User: The target is the DUF2087 domain-containing protein from Vagococcus hydrophili.

Target sequence: MDEIKKKYFKDNRLTVIPKKEKNKLEVFSYCASFFEEDKEYSEVEINEVIMAFYDDYSIIRRYLVDYHFLERDKYGKVYKKTAKSS

Starting minibinder: SLEARIELALSHLKYLLRKLKELAKKASPKQRRVVKAAIKAAKKAIKLAKKAKEEAKKGGKGVEEKLKALQRMARRIHLVRQRVKREVQRDQQ

Modelled complex:
């Protein structure tokens, strides 16, 4: 986690989205740490969290859903942090 | 933690303030009025975020509600900046 933060973040902002899948998973796992467990978010609320560390929040939101760090309902109105298998 | 989330919000607001000051240098007179208002809002939000951070360290009540307000303020400021940034870029093309 600290290695990922040192390499991909500066001043709490993501500087680059990694190209390799392993590195993407590590970065997005760290990004997921900014979300509360067991909380329902609107899309606006998701965007508010992401924009604090990345200007183009839509691409990050899509990655977090596609890589299963966030879940959303059928209509994209309610988001939740995916429960960890641990 | 609540303190960590407030710190992220504070970091975001400081980033926005810096970027808004840079944008003001490129803005037209009308755009600059909007940017200056956003700068004032960012400065106010930073003061509130610093207070909320200290309250969170002491376990103060109502800090979660203050964080939500800071996030909404940051979102509004962020969106104003993005709109003006696009307008400035269009004007430079």
């Amino acid at each position: 986690m600290d290695e990922i933060k040192k390499k991909y973040f500066k001043d709490n902002r993501l500087t680059v989205i990694p190209k390799k899948e392993k590195n993407k998973l590590e970065v997005f796992s760290y990004c997921a740490s900014f979300f509360e467990e067991d909380k329902e978010y609107s899309e606006v609320e998701i965007n508010e969290v992401i924009m604090a560390f990345y200007d183009d929040y839509s691409i990050i939101r899509r990655y977090l859903v596609d890589y299963h760090f966030l879940e959303r309902d059928k209509y994209g109105k309610v988001y939740k942090k995916t429960a960890k298998s641990s | 933690s609540l303190e960590a989330r407030i710190e992220l919000a504070l970091s975001h607001l400081k980033y926005l303030l810096r970027k808004l000051k840079e944008l003001a240098k490129k803005a037209s007179p009308k755009q600059r009025r909007v940017v200056k208002a956003a700068i004032k809002a960012a400065k106010k939000a930073i003061k509130l975020a610093k207070k909320a951070k200290e309250e969170a360290k002491k376990g103060g009540k109502g800090v979660e509600e203050k964080l939500k307000a800071l996030q909404r303020m940051a979102r509004r400021i962020h969106l104003v900046r993005q709109r003006v940034k696009r307008e400035v870029q269009r004007d430079q093309q």

Reply: All structures and effects here are computed predictions, with no binding measurements behind them.

User: Does H78F improve complementarity with the target?

Reply: Yes, predicted binding improves greatly, and this becomes the reference. The binder's His78, in helix 3, packs against the target's Met51 and Asp55. Phenylalanine keeps both and also reaches the target's Tyr57, so a larger, nonpolar ring probably fills this spot better.

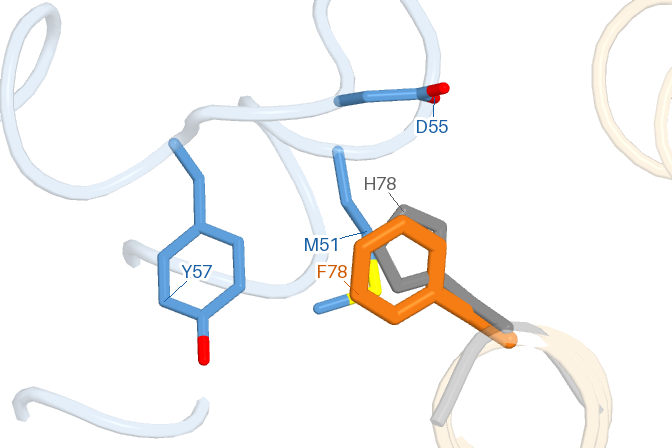
H78F with target Met51, Asp55 and Tyr57, showing the old side chain in gray, the new in orange and target residues in blue. Each close-up shows one of several predicted models, with close polar atoms joined by dashes; only those that persist from model to model count as bonds in the text.

User: Tell me whether R75F gains or loses affinity.

Reply: It loses much of its predicted affinity. The binder's Arg75, in helix 3, lies against the target's Val44, Glu48 and Met51 and forms a salt bridge with Glu48. Phenylalanine cannot supply that charge, and the variant finds no reliable placement.

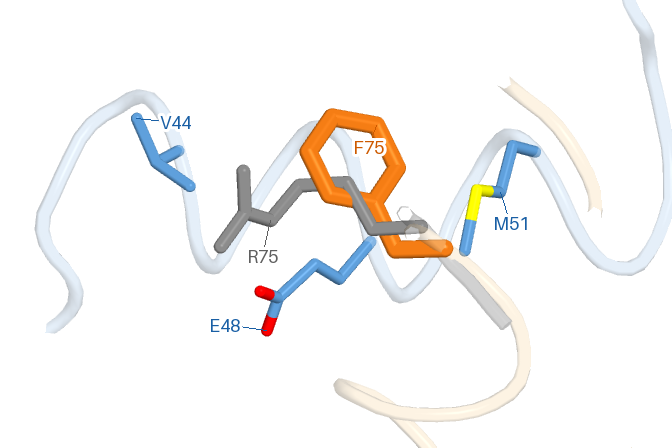
R75F with target Val44, Glu48 and Met51.

User: Does Y15M/Q71N hurt or help?

Reply: It hurts badly in the prediction. The binder's Tyr15, in helix 1, rests on the target's Arg13 and hydrogen-bonds to Asp55, while its Gln71, in helix 3, touches target Glu48. Methionine lacks the hydroxyl and asparagine is shorter, but the pose becomes uncertain and neither mutation can be singled out.

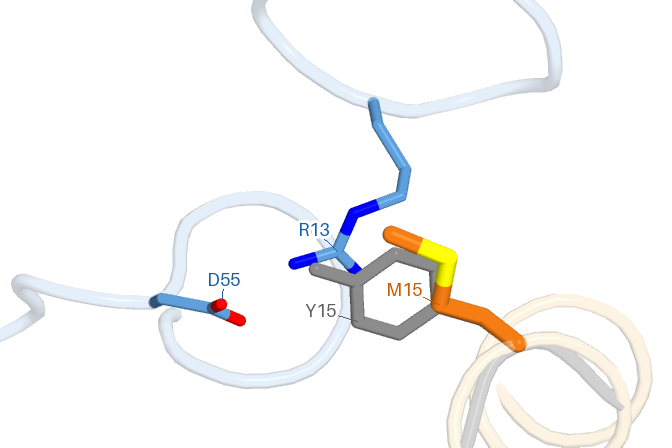
Y15M laid onto the reference pose, with target Arg13 and Asp55.

User: Does R75W hold the target more tightly?

Reply: Seemingly not; its modelled grip loosens sharply. Tryptophan packs against the target's Asn47, Glu48, Met51 and Tyr57, but gives up Val44 and the salt bridge. Aromatic bulk apparently cannot replace what arginine provides.

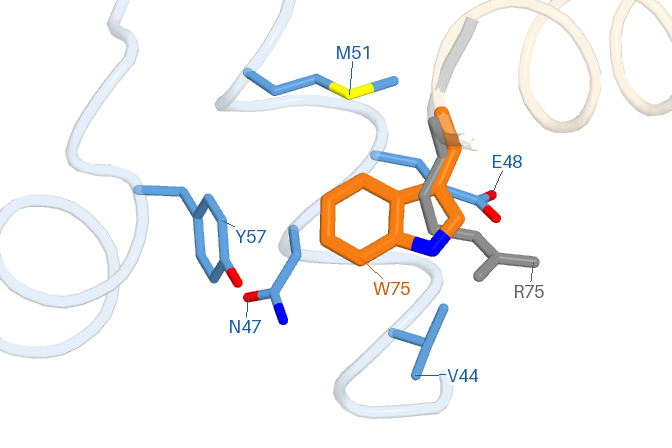
R75W with target Val44, Asn47, Glu48, Met51 and Tyr57.

User: What is the net effect of Y15Q/R75K?

Reply: A large predicted loss, with no dependable pose. Glutamine removes the ring that lies on target Arg13. Lysine keeps the positive charge but lacks arginine's broad hydrogen-bonding tip for target Glu48. Either change could be responsible.

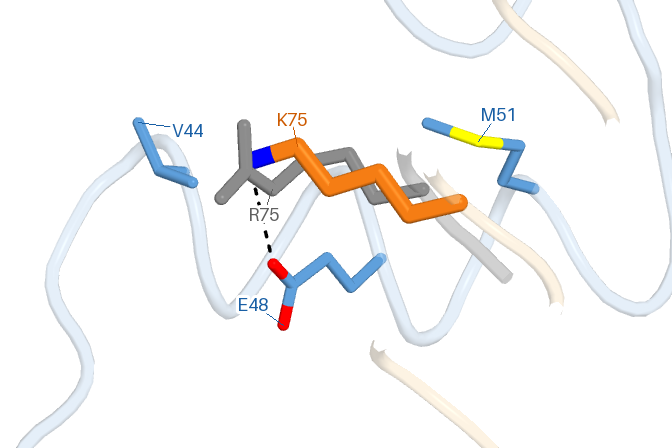
R75K with target Val44, Glu48 and Met51.

User: Does S11Q improve the fit?

Reply: No, predicted binding worsens. The binder's Ser11, in helix 1, hydrogen-bonds to the backbone of target Asp11 and nestles against Asn12. Glutamine loses the bond and only grazes Asn12, and the binder's Leu8 slips off target Phe53. This loop seems to suit a short polar side chain.

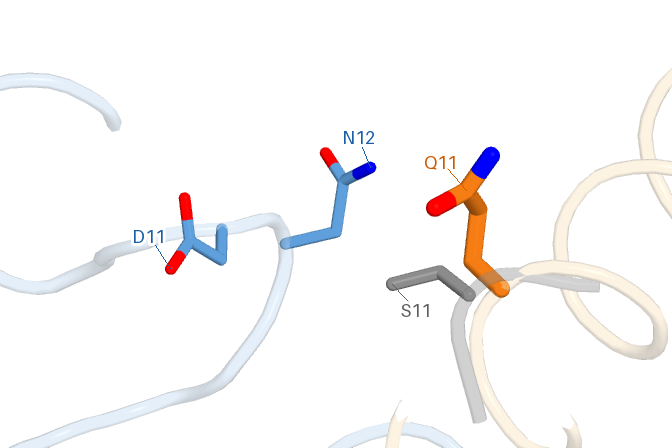
S11Q with target Asp11 and Asn12.

User: Does R5K/R75E gain or lose affinity?

Reply: Its predicted affinity falls steeply, and its placement is uncertain. The binder's Arg5, in helix 1, pairs with target Glu36, and lysine preserves that charge. Glutamate at 75 would face target Glu48 with a like charge, a plausible cause that this double mutation cannot isolate.

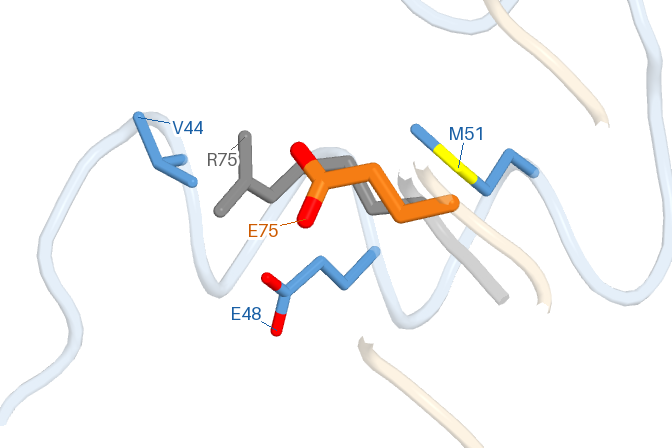
R75E with target Val44, Glu48 and Met51.

User: Say whether R5Y hurts or helps.

Reply: It is predicted to hurt greatly. Tyrosine removes arginine's unfavorable approach to target Lys39, but also its salt bridge with Glu36. The bulky ring may fit poorly, though without a trustworthy pose the cause stays open.

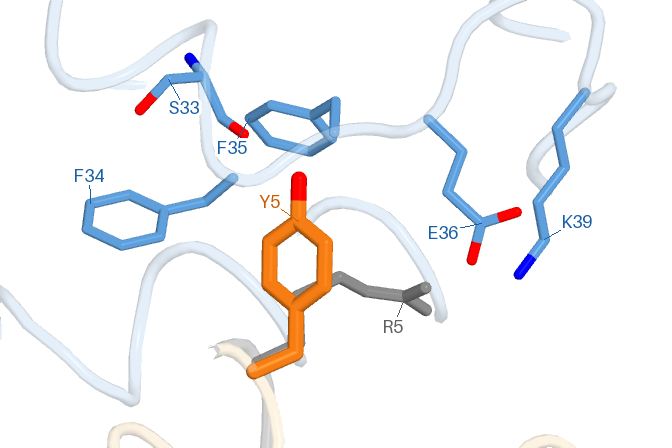
R5Y laid onto the reference pose, with target Ser33, Phe34, Phe35, Glu36 and Lys39.

User: Does R75M hold on more tightly?

Reply: Seemingly not; the computed grip is far looser, with no settled pose. Methionine is long and flexible like arginine but uncharged, which suggests that packing on target Val44 and Met51 needs the Glu48 salt bridge alongside it.

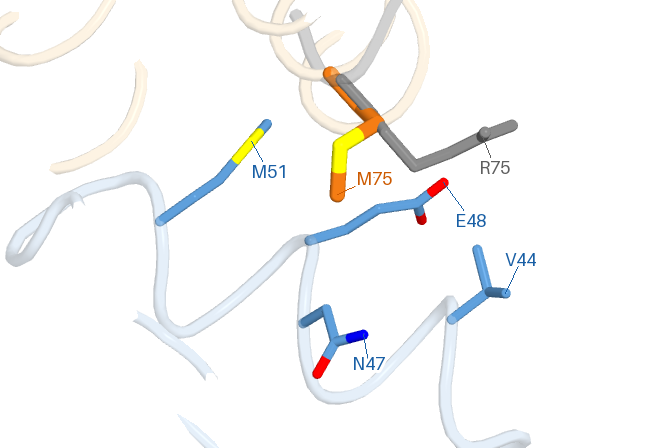
R75M with target Val44, Asn47, Glu48 and Met51.

User: What is the net effect of R5L/I6V?

Reply: A predicted gain, making this the new reference. Leu5 gives up the salt bridge but still touches target Glu36, adds hydrophobic packing on Phe34 and puts no charge near Lys39. Binder position 6 makes no lasting target contact before or after. Leucine is thus the likelier contributor, though the mutations are not tested separately.

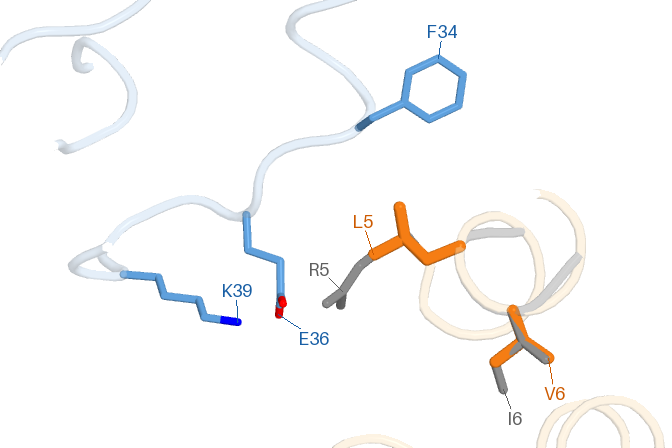
R5L/I6V with target Phe34, Glu36 and Lys39.

User: Does Q71H/F78K improve complementarity?

Reply: No, predicted binding is far worse, and the pose is unreliable. Histidine replaces the glutamine touching target Glu48, while lysine removes the ring lying on target Met51, Asp55 and Tyr57. Losing that ring probably costs something, but either mutation may contribute.

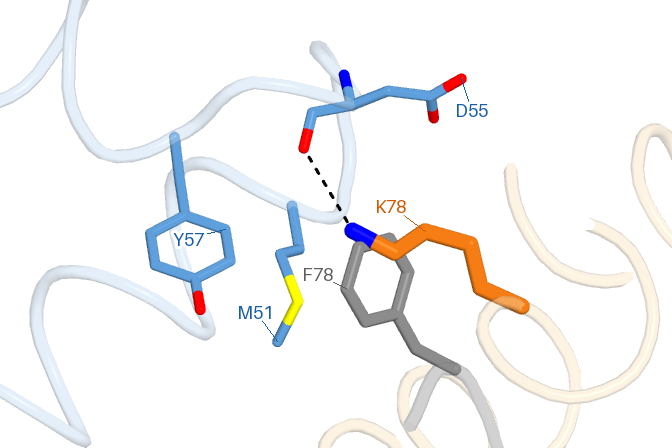
F78K with target Met51, Asp55 and Tyr57.

User: Tell me whether R81Q gains or loses affinity.

Reply: It suffers a large loss in predicted affinity. The binder's Arg81, in helix 3, forms a salt bridge with target Asp55. Neutral glutamine keeps no stable contact and the binder adopts another pose, suggesting that this charge pair helps position it.

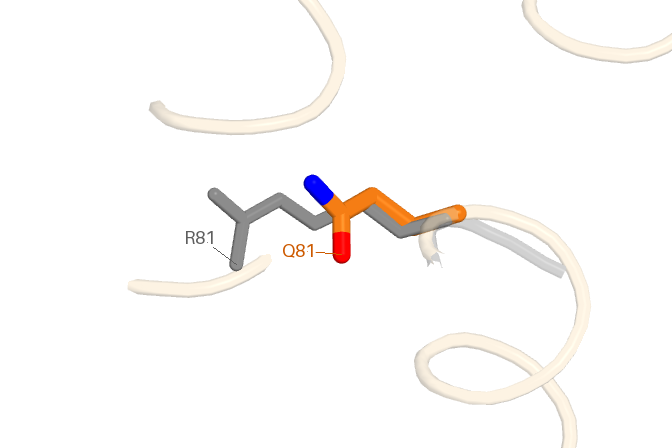
R81Q with the old binder laid onto the new pose, where no target residue is close enough to draw.

User: Does L8I hurt or help?

Reply: It hurts predicted binding severely. The binder's Leu8, in helix 1, sits against the target's Phe34, Ala52 and Phe53. Isoleucine retains only Phe34, and the binder's Gln71 loses touch with target Glu48. Both side chains are hydrophobic, so the problem is probably shape, as isoleucine branches closer to the backbone.

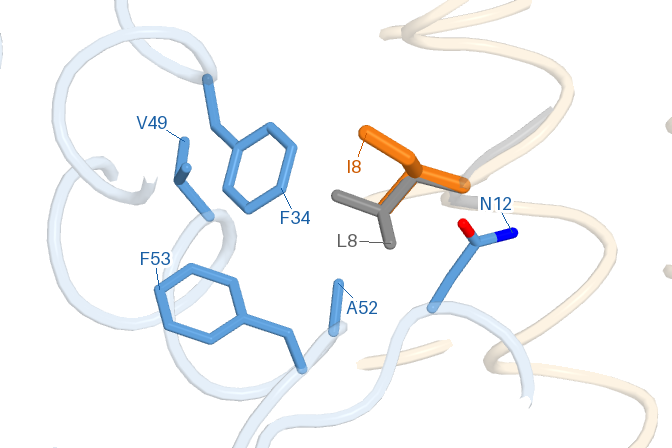
L8I with target Asn12, Phe34, Val49, Ala52 and Phe53.

User: Does Q71R grip more tightly?

Reply: Seemingly yes; predicted binding improves, and this becomes the reference. Arginine keeps glutamine's packing on target Glu48 and extends to Val49. That reach, and a positive charge on a largely acidic surface, apparently outweigh its nearness to target Lys39 and the lost contact between binder Leu8 and target Phe53.

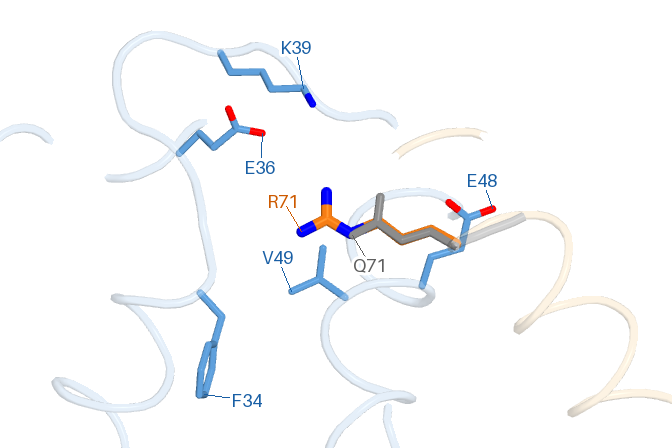
Q71R with target Phe34, Glu36, Lys39, Glu48 and Val49.

User: What is the net effect of E64K?

Reply: Essentially none in the prediction, so the reference stands. The binder's Glu64, in helix 3, pairs with target Lys39 but sits near the like-charged Glu36. Lysine pairs with Glu36 instead, so one salt bridge replaces another. Binder Arg71 also pairs with target Glu36, and binder Ser11 packs on target Asn12, without evident benefit.

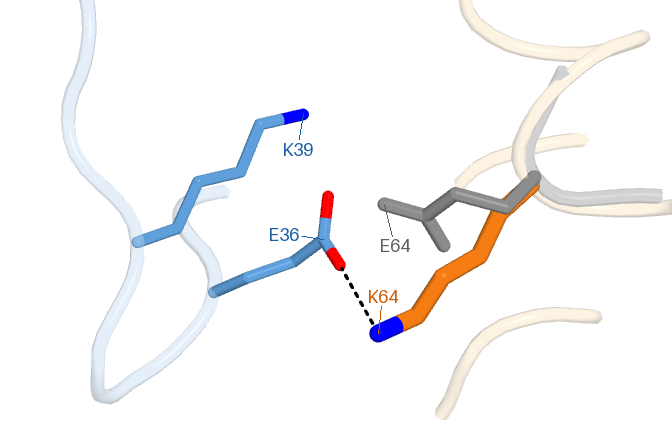
E64K with target Glu36 and Lys39.

User: Does L5K/R75E improve the fit?

Reply: No, predicted binding worsens greatly. Lys5 keeps target Phe34 but leaves Glu36. Glu75 still touches target Glu48 and Met51, but loses Val44 and turns the salt bridge into a like-charge encounter. Binder Glu64 also loses target Lys39, and binder Arg71 its packing on target Glu48. Repulsion fits the earlier results at 75, although the mutations' shares are unresolved.

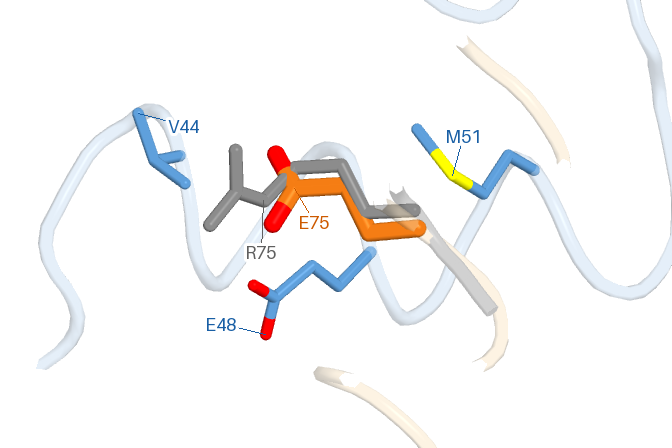
R75E with target Val44, Glu48 and Met51.

User: Which design is best overall, and what does this target want?

Reply: The best carries R5L/I6V/Q71R/H78F and is predicted to bind far better than the start, with a confidently modelled interface.

Final sequence: SLEALVELALSHLKYLLRKLKELAKKASPKQRRVVKAAIKAAKKAIKLAKKAKEEAKKGGKGVEEKLKALRRMARRIFLVRQRVKREVQRDQQ

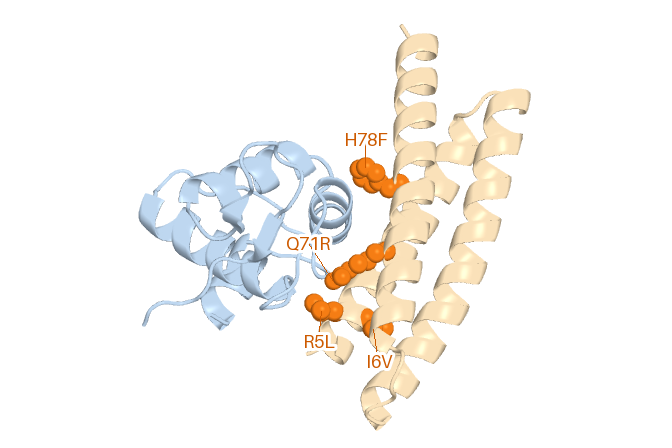
The final complex, with the target pale blue, the binder pale orange and side chains that differ from the start as orange spheres.

The predictions favor hydrophobic packing flanked by arginines, delivered by binder helices 1 and 3. In helix 3, they favor Arg75 against target Glu48, Arg81 against Asp55, Arg71 reaching Glu48 and Val49, and Phe78 over Met51 and Tyr57. Position 64 accepts either glutamate or lysine.

In helix 1, they favor Leu8 on target Phe34 and Ala52, a small Ser11 beside the loop at target Asp11, and probably Leu5 on target Phe34. Binder Tyr15, hydrogen-bonded to target Asp55, is changed only alongside other mutations, and binder His12, bonded to the backbone of target Met51, is never varied, so their individual importance is less certain.

The predictions argue against replacing Arg75, neutralizing Arg81, or placing isoleucine at 8, glutamine at 11 or tyrosine at 5.